# Mutating a minibinder against a Nocardioides NTF2 family protein

The binder covered two helical stretches and the adjoining loops of a nuclear transport factor 2 (NTF2) family protein from Nocardioides, a largely nonpolar surface bordered by charged side chains. All structures and effects here come from prediction rather than measurement, and real binding may differ.

Target sequence: MDPHAPGPRSEAVLRRYAAALDARDWHDLAGCLAPDFTSLLVHTGERFDALGHVALTRDYPGAWRVTLEDVVTDGVRAAGRARVTDGASTFHVALFATVGGDALVELVEVWTESEQPPPDRST

Starting binder, 89 residues: NRRRFSDEENREFVDVMILWLRKFRAAADRAKDRRAARRRLMRNVRRYKAFAERFYARLSPDNRENKRLVEILIEAADELLEELERMSR

Predicted structure:
Amino acid sequence: MDPHAPGPRSEAVLRRYAAALDARDWHDLAGCLAPDFTSLLVHTGERFDALGHVALTRDYPGAWRVTLEDVVTDGVRAAGRARVTDGASTFHVALFATVGGDALVELVEVWTESEQPPPDRST
Amino acid sequence: NRRRFSDEENREFVDVMILWLRKFRAAADRAKDRRAARRRLMRNVRRYKAFAERFYARLSPDNRENKRLVEILIEAADELLEELERMSR
């Protein structure tokens, strides 16, 4: 394969997005998004444009920390797994991103419910 | 549960809205010869304006500076829509 082909642009954009989200840097977060950006929250069916998405995230109560734990890419697509916690509750989210240029064009999110102790599996 | 935002926190989001208007201006320049792109942009600028109007309505009456900035952004969005409409006539 061509070792000089642009490979990880989708990864870089998703990592910048996650870092801005963790830092609560709403200007930089918005800077990661294309003018025609859309998002989908799969479990609720909610869809947002860029400002709606940034506002939703900012307006959600709590001091949330975001850690992007893994990223897999294929061309302009990136899939990430992130851990989101305020120290009391922890959620896990799968992120499916589509990148155009240096920005996210689409983000699909699949959230777990809050993390629970493992079920009892008595043997 | 419900979070209130300080004047400074609201100003941070006004700065986001300023960034977004600049993105729309740049997109308009790139779309001047592309009818479909202009139509998508007009839709997005209308959504931006509606968002800005809702944001304005939620600002505290005492937050005069941010209210004025958002008024300017709403006016600028209208100017951009008029410009895009002229290109489409």

On the target, one helical stretch presented W26, H27, A30 and G31, and the other A50, L51, V54, A55, R58 and D59. The loops supplied L33, P35, D36 and D49. Each variant was built on and compared with the template, the best design up to that point. Mutations always refer to the binder.

## 1. E9L + F24M

With E9L + F24M, predicted affinity fell steeply. In the binder's first helix, E9 had made a backbone hydrogen bond with target R58, and F24 had rested on target P35. The variant could not be placed reliably, leaving the cause unresolved.

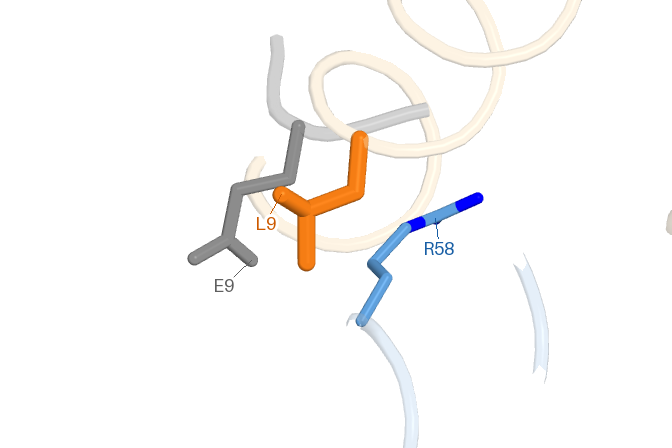
E9L beside target R58, with the old side chain gray, the new one orange and the target blue. Dashes in these pictures mark polar contacts in a single prediction; the text follows the consensus of the predictions, so the two can differ.

## 2. V16Y + F51V

V16Y + F51V ranked far lower, with no dependable binding mode. Binder V16 had lain against target W26 and H27, and F51, in the second helix, against target L51 and A55. Crowding at the first site or a cavity at the second could have been responsible.

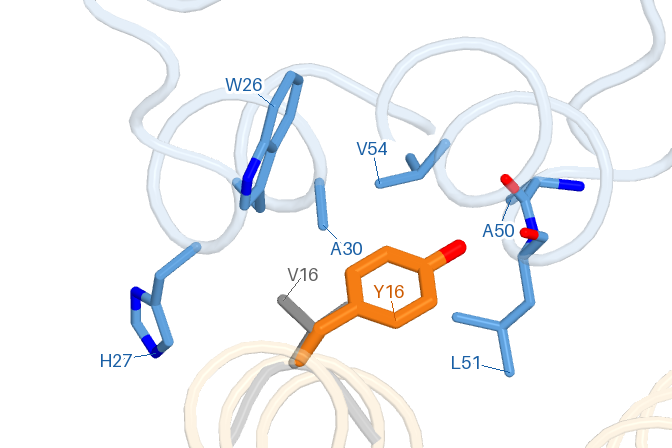
V16Y laid onto the template's pose, near target W26, H27, A30 and V54.

## 3. F13Y + K23W

F13Y + K23W badly underperformed in silico, and its placement was uncertain. In the first helix, F13 had covered target V54, A55 and R58, while K23 hydrogen-bonded to the backbone of target L33. Burying a hydroxyl or losing lysine's amino group might each be costly.

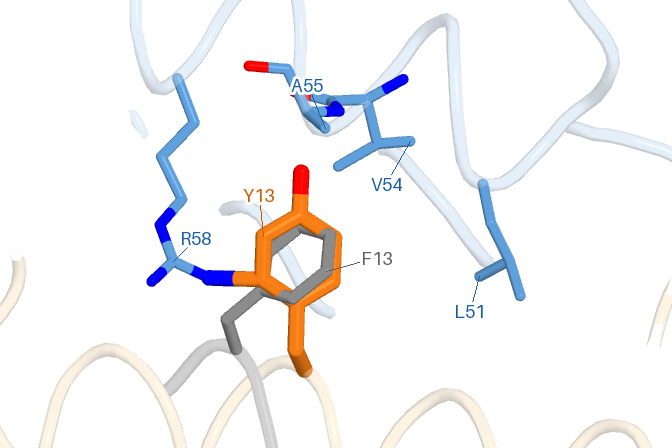
F13Y with target L51, V54, A55 and R58.

## 4. F5E + V16Y

Predicted affinity dropped sharply for F5E + V16Y. F5, in the binder's N-terminal loop, had leaned on target R58 and D59; glutamate kept R58 but brought a negative charge near D59. Y16 traded target H27 for A30, L51 and V54 while retaining W26, and binder K23 gained a hydrogen bond to the A30 backbone. Charge repulsion or the bulky tyrosine may have outweighed these additions.

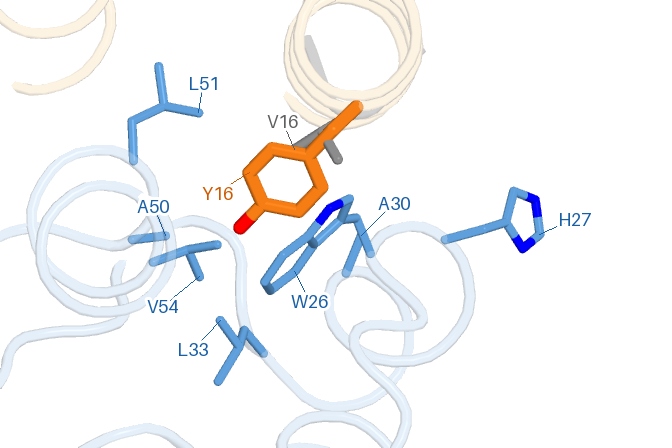
V16Y among target W26, H27, A30, L51 and V54.

## 5. Y48L

Y48L alone ranked much lower. The tyrosine, in the second helix, had packed against target L51, which leucine only grazed. A new salt bridge from the binder's own R58 to target D59 did not compensate, suggesting that the ring's reach mattered.

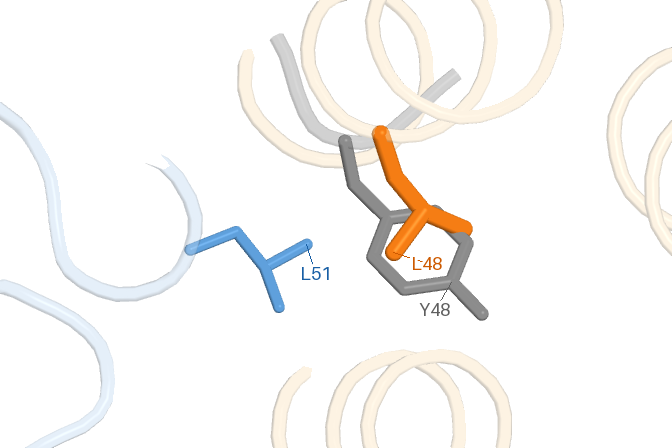
Y48L next to target L51.

## 6. F13M + E53Q

F13M + E53Q left predicted affinity about level, and the template stayed. Methionine held target V54 and R58 but lost A55, while binder V16 picked up target A30. Position 53, in the second helix, made no lasting contact either way. A flexible nonpolar chain apparently could stand in for the ring.

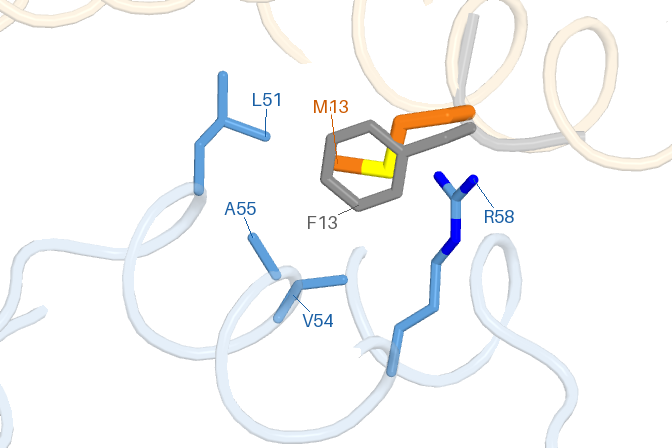
F13M with target L51, V54, A55 and R58.

## 7. F5A + E9K

F5A + E9K underperformed in silico by a wide margin. Alanine gave up the ring's contacts with target R58 and D59. K9 kept the backbone hydrogen bond and packed along R58, though that placed two positive side chains together. Either mutation could have done the damage.

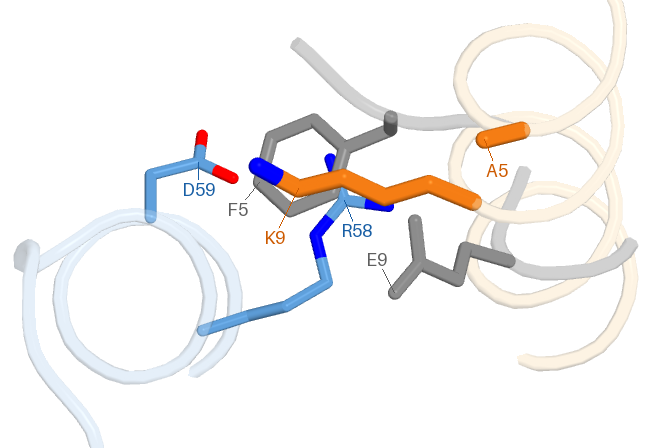
F5A + E9K beside target R58 and D59.

## 8. R47D

R47D ranked about even with the template and was not kept. The arginine, in the second helix, had only brushed target D49. Aspartate put a like charge nearby at no clear cost, perhaps because water screens this edge of the interface.

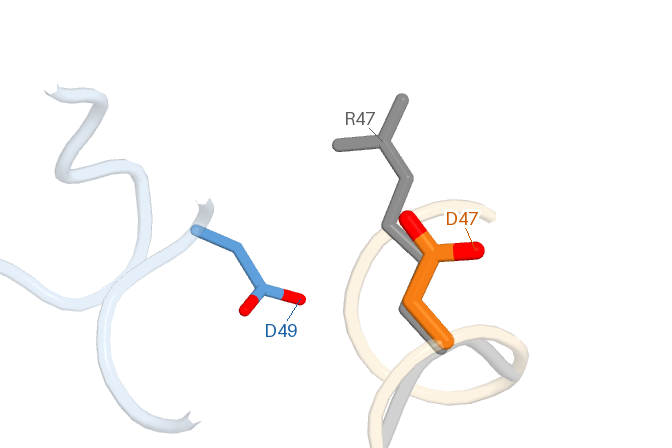
R47D near target D49.

## 9. Y48I

Y48I brought a large fall in predicted affinity. No trustworthy complex emerged to show what became of the contact with target L51. As with leucine, a shorter aliphatic side chain seemed a poor substitute for tyrosine.

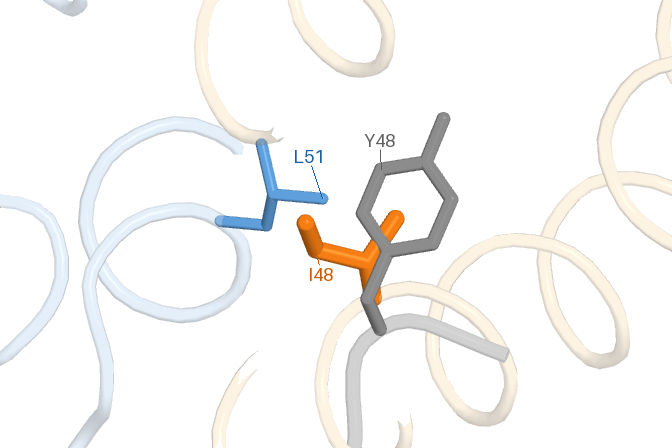
Y48I laid onto the template's pose, beside target L51.

## 10. F5G + Y48W

F5G + Y48W ranked far below the template and had no well-defined pose. Glycine removed the binder ring that lay on target R58 and D59, while tryptophan enlarged the one facing target L51. Tryptophan's own effect could not be separated out.

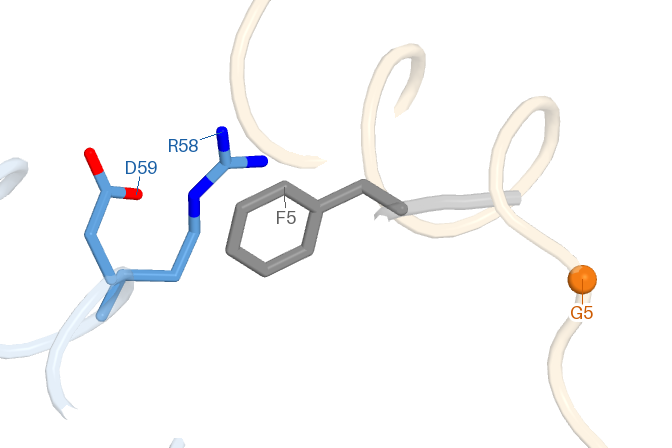
F5G laid onto the template's pose, near target R58 and D59.

## 11. F13W

F13W underperformed in silico, plainly though not drastically. Tryptophan still covered target V54, A55 and R58, but binder F5 lost its hold on R58 and D59. The larger ring may have displaced its neighbor.

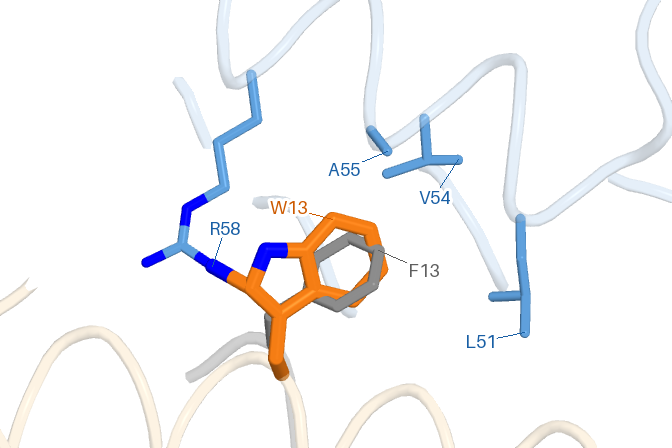
F13W against target L51, V54, A55 and R58.

## 12. F13R

Predicted affinity fell heavily with F13R, and the binder's position became unreliable. Arginine would bring a charge onto nonpolar target V54 and A55, beside the positive R58, which probably suited neither part of the patch.

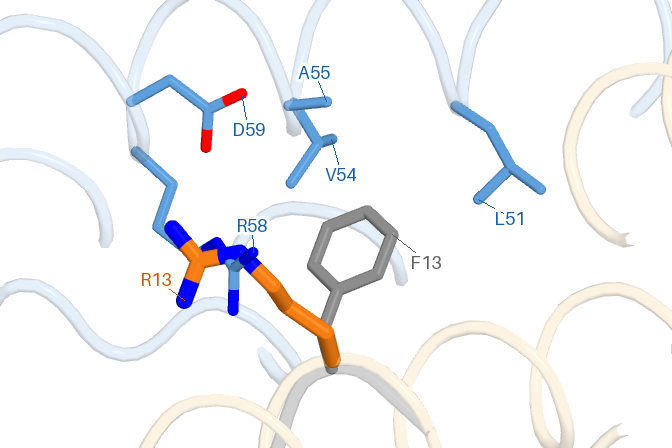
F13R laid onto the template's pose, among target V54, A55, R58 and D59.

## 13. F5L + F13V

F5L + F13V ranked much lower, without a credible docked structure. Both binder rings that had packed on target R58 became smaller aliphatic groups. Valine also favors helices poorly, but neither mutation was tested alone.

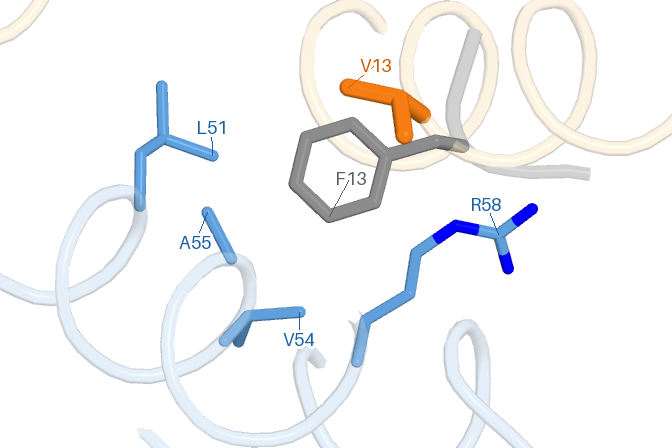
F13V with target L51, V54, A55 and R58.

## 14. F5Y + D29E

F5Y + D29E outperformed the template in silico and replaced it. Y5 preserved the packing on target R58 and hydrogen-bonded to target D59, a natural partner for a phenolic hydroxyl. Position 29, in the first helix, had no persistent target contact before or after. The new bond was the more visible explanation, but glutamate's greater helix propensity could also have contributed.

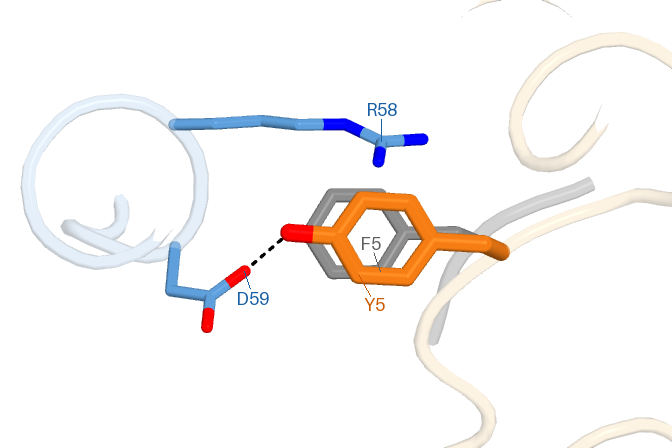
F5Y beside target R58 and D59.

## 15. W20M

Predicted affinity rose with W20M, which joined F5Y + D29E in the template. From the first helix, tryptophan had spread across target L33, A34, P35, A50 and L51. Methionine touched only A50, and binder M17 now reached target L51. The reduced contact does not explain the gain, although a slimmer side chain may have let the helix settle more comfortably.

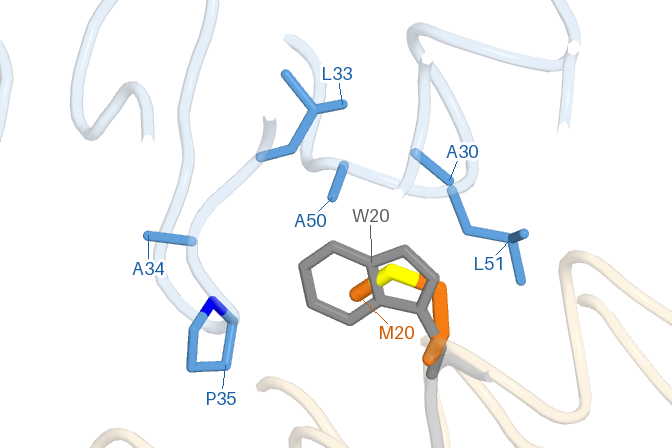
W20M with target L33, A34, P35, A50 and L51.

## 16. R22E + R40K

R22E + R40K made no appreciable difference to the ranking and was set aside. Position 22, in the first helix, stayed free of stable target contacts. In the second helix, K40 packed against target D36 and formed a salt bridge that arginine had not. Exposed ion pairs often add little, though R22E could have masked a benefit.

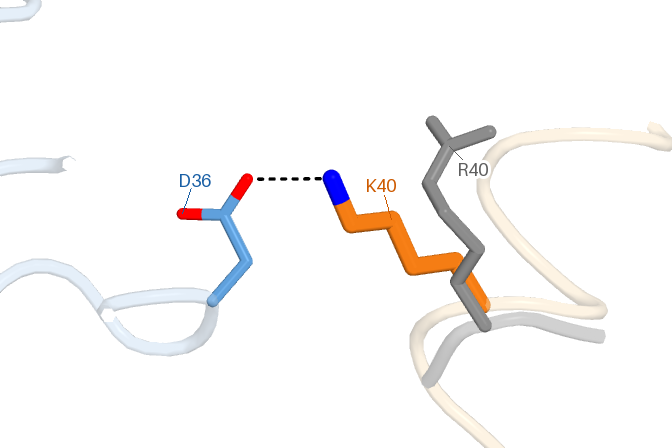
R40K next to target D36.

## 17. Y5W + E12F

Y5W + E12F strongly underperformed in silico, yielding no reliable arrangement. Tryptophan removed the binder hydroxyl suited to target D59, and phenylalanine added bulk at a first-helix position that had made no sustained target contact. Their shares of the loss remained unknown.

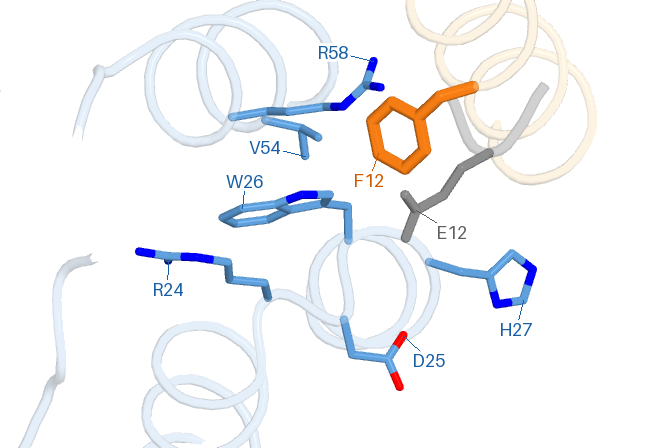
E12F near target W26, H27, V54 and R58.

## The final design

The best design, from variant 15, carried F5Y + W20M + D29E. It ranked far higher than the start, and its interface was predicted with confidence.

Final sequence: NRRRYSDEENREFVDVMILMLRKFRAAAERAKDRRAARRRLMRNVRRYKAFAERFYARLSPDNRENKRLVEILIEAADELLEELERMSR

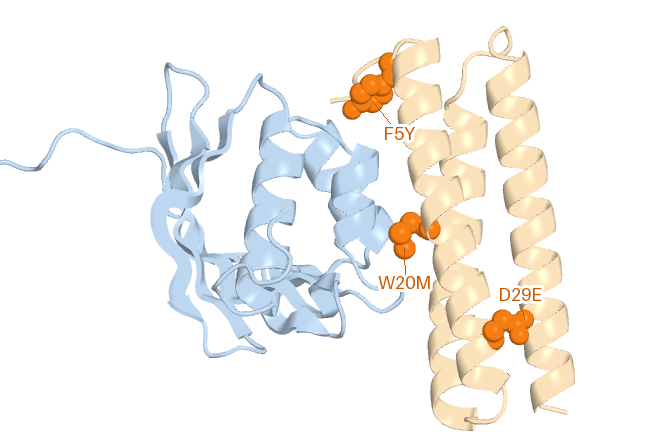
The final complex, with the target pale blue, the binder pale orange and the side chains that differ from the start as orange spheres.

## What this target wants from a binder

The predictions favored nonpolar cover over target L51, V54 and A55. Binder position 13 took phenylalanine and apparently methionine, whereas tryptophan and especially arginine ranked lower. Position 48 preferred tyrosine to leucine or isoleucine, and F51 and M17 completed the packing around target L51. At position 20, methionine was favored over tryptophan despite touching less of the target.

At target R58 and D59, the best models used tyrosine at binder position 5, combining a ring with a hydrogen bond donor, alongside E9's backbone hydrogen bond. Every variant with a nonaromatic residue at 5 ranked far lower, although each carried a second mutation.

Elsewhere, binder V16 and L19 covered target W26, H27 and A30, F24 and A27 met target P35, and K23 bonded to the backbone of target G31 and L33. None of these binder residues was mutated alone, so keeping them is simply the cautious choice. Charge changes near target D36 and D49 offered no clear predicted gain. Overall, the predictions favored well-fitted side chains, and argued against charge or excess bulk on the nonpolar patch and against trimming the ring at 48.